Side-chain substitutions in a minibinder against a DUF35 domain-containing protein

The target is a DUF35 domain-containing protein from Halobacteriales, or possibly one domain of it: MSVMPTNKPIPTPTTEYEHQYWQRVANGDVCIAHCQACDHVYHPPRRYCPDCYSDEWEFESIAGTGTVYGYTSIHRPTQRFASDAPLVSAIITLDEGPRLMGRVACDSEAIAVGRRVRLDTSRLSSDNVRLTFKLLPK

The starting design is a minibinder of 78 residues: SSGRELDIDLEELAAASPGELRRFARRNARNIARAERQPVSARLFLRILRDMLRAKARGDDRDISFYGERFIIEFFPF

Predicted starting complex, target first:
Amino acid sequence: MSVMPTNKPIPTPTTEYEHQYWQRVANGDVCIAHCQACDHVYHPPRRYCPDCYSDEWEFESIAGTGTVYGYTSIHRPTQRFASDAPLVSAIITLDEGPRLMGRVACDSEAIAVGRRVRLDTSRLSSDNVRLTFKLLPK
Amino acid sequence: SSGRELDIDLEELAAASPGELRRFARRNARNIARAERQPVSARLFLRILRDMLRAKARGDDRDISFYGERFIIEFFPF
């Protein structure tokens, strides 16, 4: 078995706000940015608001629910006969509006554009900041 | 189909001829372009696909998961 990390460590931050973002994720608090000048919400946080270029923005915790906008499912036929985790990467439209990328923990045949998902914070830690979602029932 | 789905059978693509790989890339680029109502480069799609297959040949499963993300980053606005 190849060494495939299921965990994603905190990226090496280049700025204080990036460090704060990932520290919040490690504590189970995933945030979007809310511009205080123009009220735009966006993800990921940036030094400047992408709409009005203000640097006055604040973190806002997400509810964790959203909808699959699109996905890439990578599977290997020999692994389908083993219980290996599927590689489903997706872009999720959060109920708050912004899109983010995450992994959906599901069989590749279960995912579809339009499916509802919920963020799973149970495995978030300082050693694992991988954003993983679960499918909600149809 | 929404056109915003990319389903990759890694073993099938690894066994594909160069022509089959190009047709796969053109088909998926066209589907995404239709769904996103903007042009999508089949050439870039194919380049990324070849990069992924090289990672598979190296046995680097970590790199393969990153290619799933790369397709999303390159071709879906967010």
């Amino acid at each position: 078995m190849s060494v495939m990390p299921t965990n994603k460590p905190i990226p090496t931050p280049t700025t204080e706000y990036e460090h704060q973002y990932w520290q919040r994720v490690a504590n189970g608090d995933v945030c979007i940015a809310h511009c205080q000048a123009c009220d735009h919400v966006y993800h990921p946080p940036r030094r400047y608001c992408p709409d009005c270029y203000s640097d006055e923005w604040e973190f806002e915790s997400i509810a964790g629910t959203g909808t699959v906008y699109g996905y890439t499912s990578i599977h290997r036929p020999t692994q389908r006969f083993a219980s290996d985790a599927p590689l489903v990467s997706a872009i999720i439209t959060l109920d708050e509006g912004p899109r983010l990328m995450g992994r959906v923990a599901c069989d590749s045949e279960a995912i579809a554009v339009g499916r509802r998902v919920r963020l799973d914070t149970s495995r978030l830690s300082s050693d694992n900041v991988r954003l993983t979602f679960k499918l909600l029932p149809k | 189909s929404s056109g915003r789905e990319l389903d990759i059978d890694l073993e099938e693509l690894a066994a594909a001829s160069p022509g089959e790989l190009r047709r796969f890339a053109r088909r998926n680029a066209r589907n995404i372009a239709r769904a996103e109502r903007q042009p999508v480069s089949a050439r870039l799609f194919l380049r990324i696909l070849r990069d992924m297959l090289r990672a598979k040949a190296r046995g680097d499963d970590r790199d393969i998961s990153f290619y799933g993300e790369r397709f999303i980053i390159e071709f879906f606005p967010f």

All structures and effects on binding described here are computed rather than measured, and they may be mistaken.

The site is a group of target strands and the loops beside them. A short strand near the binder's N-terminus pairs with the target's stretch from Y71 to H75, through backbone hydrogen bonds from binder residues R4, L6, I8 and L10. Next to this pairing, the binder's fourth helix lays I72 against the target's S89, A90, I91 and M101, and I73 against M101. Polar contacts surround this largely nonpolar patch. Binder E36 forms a hydrogen bond with target Y69, while binder D61 and E69 form salt bridges with target R76 and R130, respectively.

Each step makes one substitution in the binder and is compared with the working design, the best so far, which is at first the starting design.

The first step, E36M in the second helix, greatly reduces predicted binding. The glutamate rests on target Y69 and hydrogen bonds to it, whereas methionine lies against target I91, R99, L100 and M101 in a shifted pose. Binder A35 and I8 pick up contacts, but L10 loses its backbone bond to target H75 and its contact with R76, and binder I64 leaves target I74. The polar link to Y69 may help hold the binder in place, and the new nonpolar contacts apparently do not compensate.

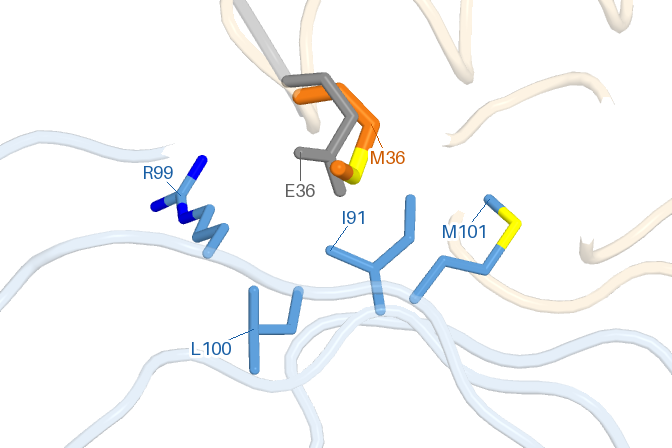
E36M near target I91, R99, L100 and M101, with the old binder laid onto the new pose, the old side chain in gray, the new one in orange and target residues in blue. Only one of the repeated predictions is pictured each time, with dashes for its possible hydrogen bonds; a bond that most other predictions lack is treated as absent in the text.

With Y67V, in the fourth helix, predicted affinity is much lower. The tyrosine only grazes target I74, yet the valine variant cannot be placed reliably on the target. So little direct contact is at stake that the cause may lie within the binder, since valine fills less space and is less suited to a helix.

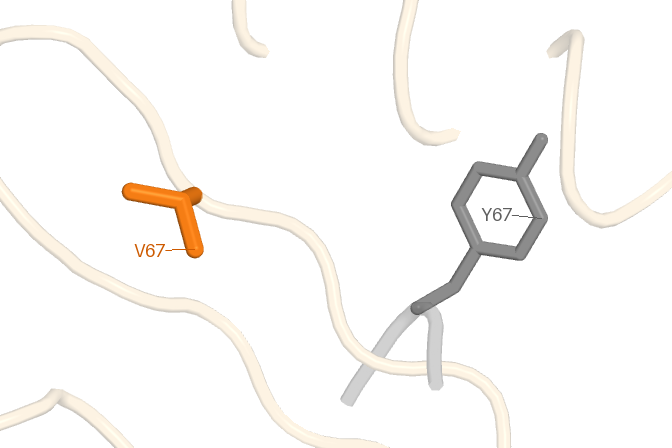
Y67V laid onto the working design's pose, with no target residue near enough to draw.

S65V, on the same helix, also sharply reduces predicted binding. Serine sits at the fringe of target L87, S89 and R103, and with valine there is no dependable binding arrangement. A branched, nonpolar group may fit poorly at this partly polar edge, though no new contacts are available to confirm that.

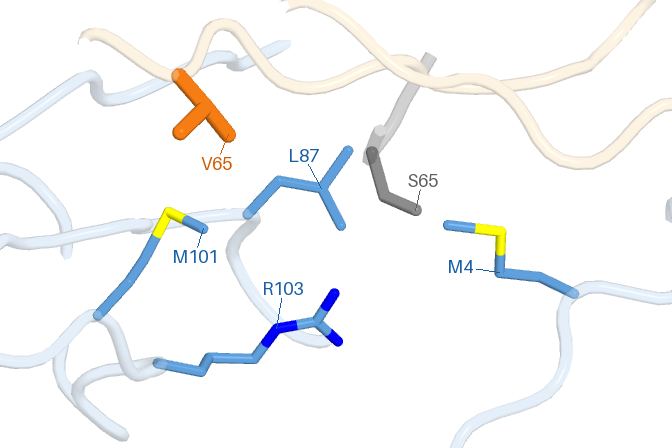
S65V laid onto the working design's pose, beside target M4, L87, M101 and R103.

E5F puts an aromatic ring on the binder's strand, and predicted affinity falls a long way. The glutamate lies against target Y71 and V113. Those neighbors might seem suited to phenylalanine, but the variant's position on the target is uncertain, and the contacts do not explain why.

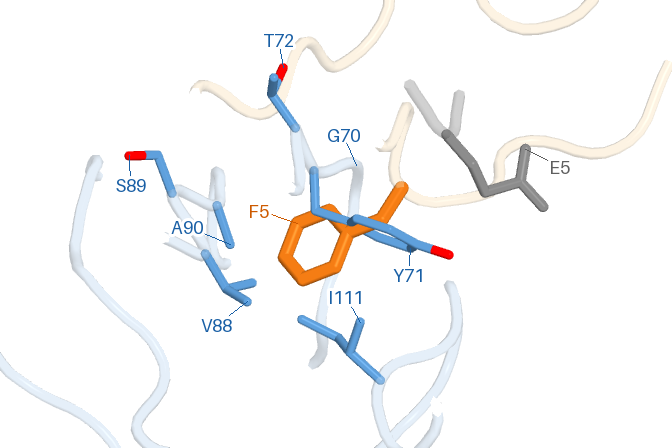
E5F laid onto the working design's pose, with target residues including Y71, V88 and I111.

Two residues along the strand, D7F leaves predicted binding far weaker. Aspartate makes only glancing contact with target S73 and H75, and the phenylalanine variant has no well-defined pose. A large nonpolar ring is plausibly a poor replacement for a small charged group beside these polar residues.

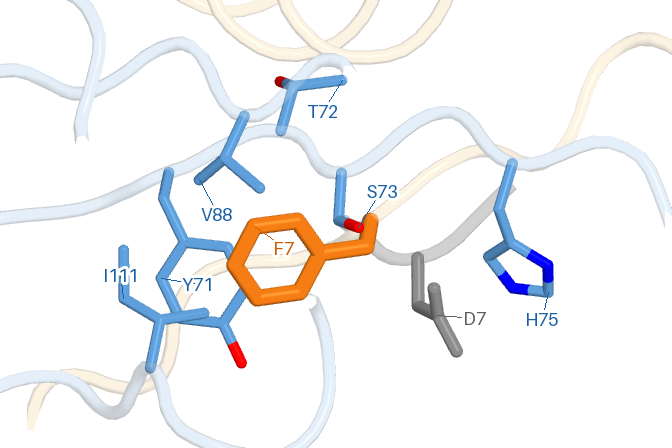
D7F laid onto the working design's pose, with target residues including Y71, S73 and H75.

A large drop in predicted affinity follows F76V, in the binder's C-terminal loop. The phenylalanine just brushes target Y69, and the smaller valine yields no trustworthy complex. The ring may support the binder's own packing, which its contacts with the target would not reveal.

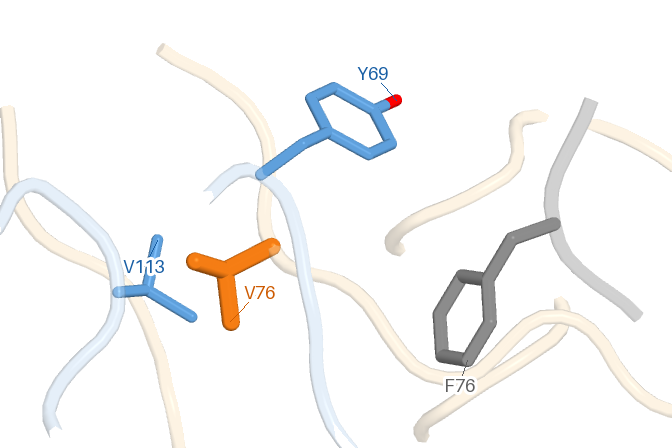
F76V laid onto the working design's pose, near target Y69 and V113.

M52F, in the third helix, strongly reduces predicted binding. Methionine is marginally in contact with target I74, and the variant has no reliable placement. One possible reason is that a flexible chain fits a space that a rigid ring cannot.

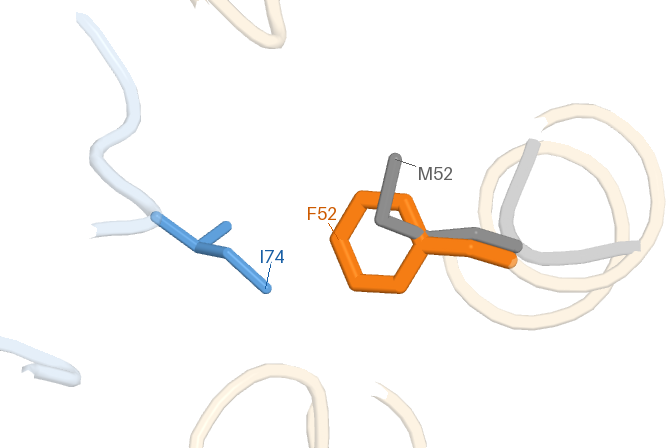
M52F laid onto the working design's pose, next to target I74.

E5K reverses a charge on the strand and gives much lower predicted affinity. In place of glutamate's contacts with target Y71 and V113, there is no dependable interface to inspect. Charge reversal alone is an incomplete explanation, because neutral phenylalanine also fares badly in this design.

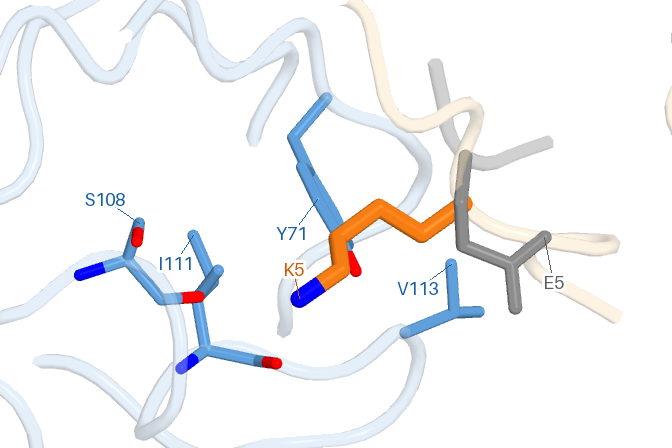
E5K laid onto the working design's pose, near target Y71, S108, I111 and V113.

With R62T, in the loop before the fourth helix, predicted binding is greatly reduced. Arginine touches target P5, while the threonine variant cannot be positioned with confidence. That contact hardly accounts for so large a loss. Since such varied substitutions have the same effect, the starting interface may be marginal and easily unsettled.

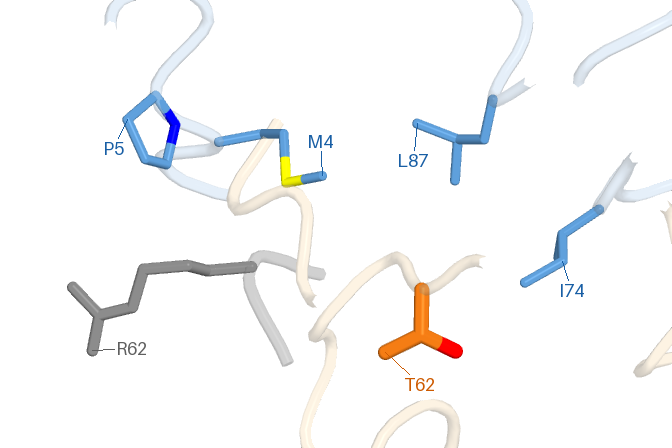
R62T laid onto the working design's pose, with target M4, P5, I74 and L87.

I72L, in the fourth helix, greatly improves predicted binding. Leucine keeps isoleucine's contacts with target S89, A90, I91 and M101 and also reaches target Y71. Nearby, the backbone of binder G68 gains a hydrogen bond to target T72. The two side chains are equal in size, but leucine branches farther from the backbone and is generally more comfortable in a helix. Its shape probably lets the helix settle better against the target strands, joining the nonpolar patch to the stretch that the binder's strand already holds. I72L is carried forward in the working design.

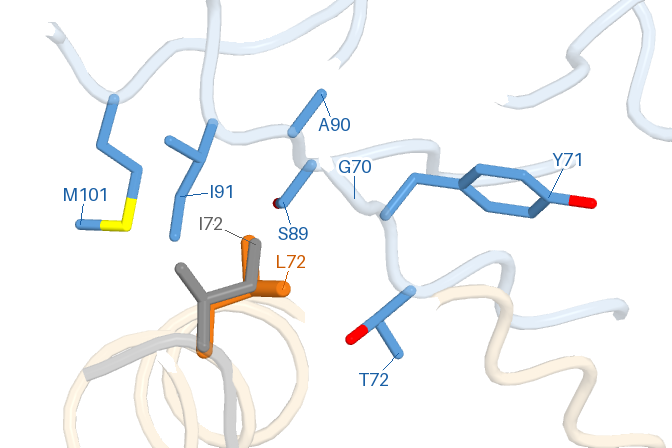
I72L among target G70, Y71, T72, S89, A90, I91 and M101.

Predicted binding is essentially unchanged by Q38K, in the loop after the second helix. Neither glutamine nor lysine keeps a steady contact with the target, so the added charge seems to have no partner there. The working design keeps Q38.

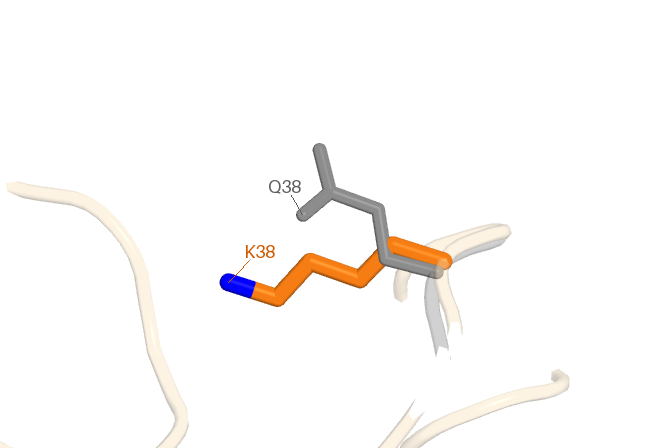
Q38K, with no target residue close enough to be shown.

F78Y adds a hydroxyl to the binder's last residue and leaves predicted affinity about level. Both rings lie against target I91, R99 and M101, and tyrosine makes no new hydrogen bond to the target. The hydroxyl appears to be tolerated without benefit, and F78 stays.

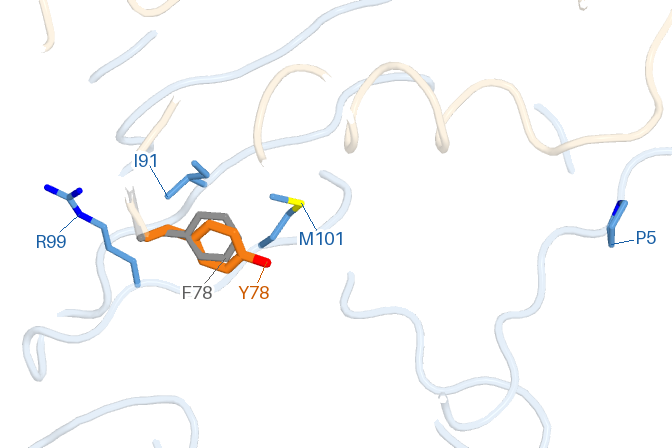
F78Y beside target P5, I91, R99 and M101.

Predicted affinity is higher with L6I, in the binder's strand. Both residues make backbone hydrogen bonds with target Y71 and S73 and rest against T72, so the contacts do not explain the gain. Isoleucine branches at the beta carbon and generally favors an extended backbone, which may steady the strand in the shape needed for pairing. This is the reverse of the exchange at binder position 72, suggesting that the better isomer depends on whether it sits in a strand or a helix. L6I joins I72L in the working design.

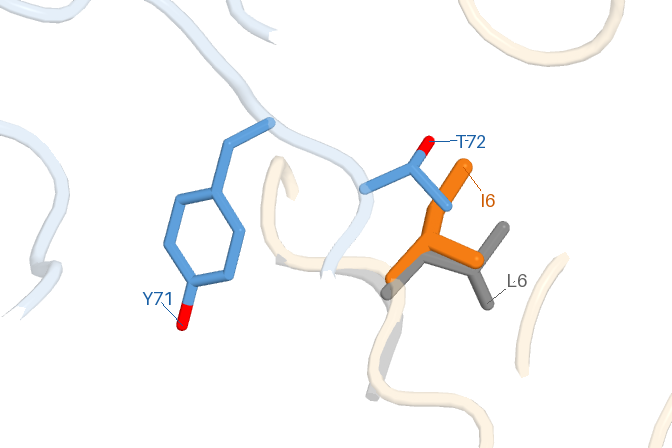
L6I against target Y71 and T72.

F78V shrinks the terminal side chain, with no clear effect on predicted binding. Valine still touches target I91 and R99 but no longer reaches M101. Together with the tyrosine result, this suggests that the position needs neither a ring nor its own contact with M101, which the fourth helix also covers. The substitution is not kept.

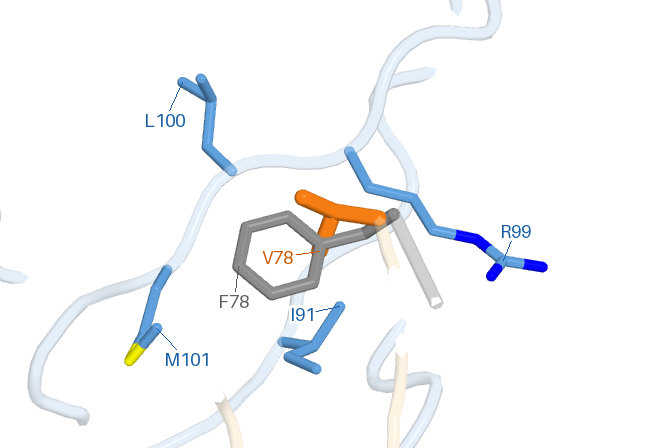
F78V with target I91, R99, L100 and M101.

R4H, just before the strand, lowers predicted affinity. Histidine retains the backbone pairing with target Y71 and the contact with Y69, but lacks arginine's hydrogen bond to the Y69 backbone and its contact with target V113. Binder S2 also comes away from V113. Arginine's long chain and hydrogen-bonding tip probably secure this end of the binder in a way the shorter ring cannot, and R4 remains.

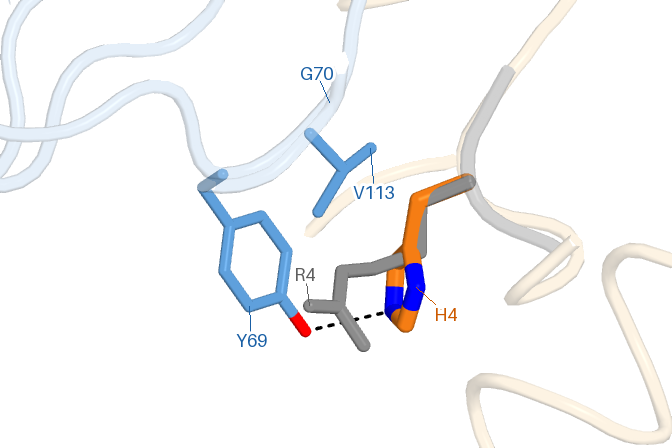
R4H near target Y69, G70 and V113.

After D63M, in the loop leading into the fourth helix, predicted binding is much the same. Neither aspartate nor methionine holds a lasting contact with the target. The neighboring binder residue I64 loses its contact with target L87, at no evident cost, and the working design is left as it is.

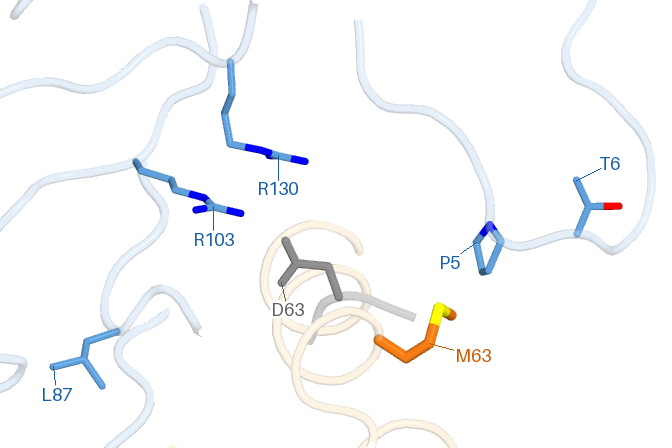
D63M with target P5, T6, L87, R103 and R130.

D63A likewise makes little difference to predicted affinity. Alanine has no steady target contact either, and binder I64 again leaves target L87, while binder M52 gains a contact with target I74. With charged, long nonpolar and small side chains all performing alike, position 63 seems to contribute little. D63 is retained.

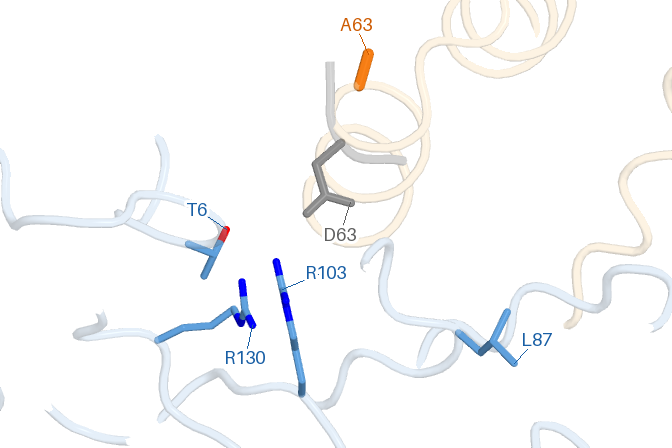
D63A with target T6, L87, R103 and R130.

E5F, now made in the design carrying I72L and L6I, leaves predicted binding about unchanged. Phenylalanine keeps the contact with target Y71 and gives up V113. Farther along, binder D9 gains a salt bridge with target R76, binder L10 moves from target R76 to P77, and binder E11 does the opposite. Binder I64 loses target L87. The same substitution is very damaging in the starting design, so the improved interface seems better able to absorb it, although that tolerance cannot be assigned to either retained substitution alone. E5F is not carried forward.

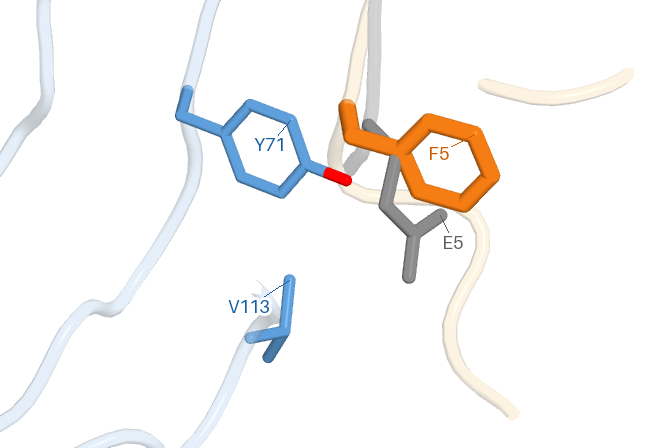
E5F beside target Y71 and V113.

The best design overall carries L6I and I72L, with a confidently modelled interface and much higher predicted affinity than the start: SSGREIDIDLEELAAASPGELRRFARRNARNIARAERQPVSARLFLRILRDMLRAKARGDDRDISFYGERFLIEFFPF

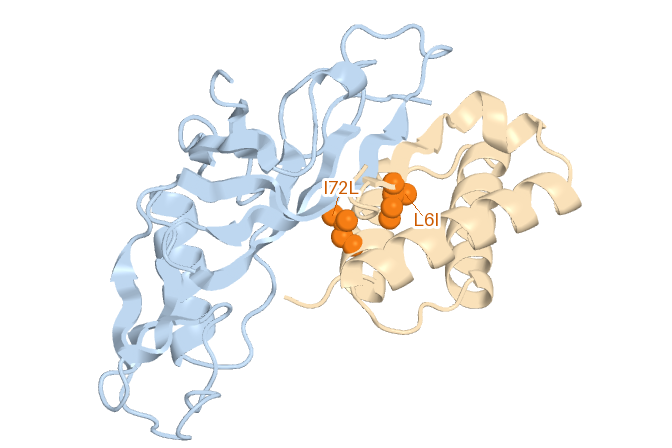
The final complex, with the target in pale blue, the binder in pale orange and the side chains from L6I and I72L as orange spheres.

The predictions favor a binder that holds two adjoining parts of this target. One is the stretch from target Y71 to H75, paired with the backbone of binder residues 4, 6, 8 and 10. Here isoleucine is preferred to leucine at position 6, and arginine to histidine at position 4, where it reaches the target's Y69 backbone and V113. The other is the patch around target S89, A90, I91 and M101, where leucine at binder position 72 does far better than isoleucine and extends the contact to target Y71. At the rim, the predictions favor a hydrogen-bonding glutamate over methionine at binder position 36, facing target Y69. The final model also has binder I8, L10 and I64 on target I74, binder I73 on M101 and binder E69 paired with R130, though no substitution tests these side chains.

The changes to avoid, on these predictions, are R4H and E36M, along with valine at binder positions 65, 67 or 76, phenylalanine at 7 or 52, lysine at 5 and threonine at 62. Apart from R4H, these are tested only in the starting design, and E5F shows that a penalty there can disappear in a better one. Binder positions 38, 63 and 78 accept the substitutions tried without benefit. The predicted gains come from nonpolar side chains of unchanged size whose branching appears to suit their place, in the strand at position 6 and in the helix at position 72.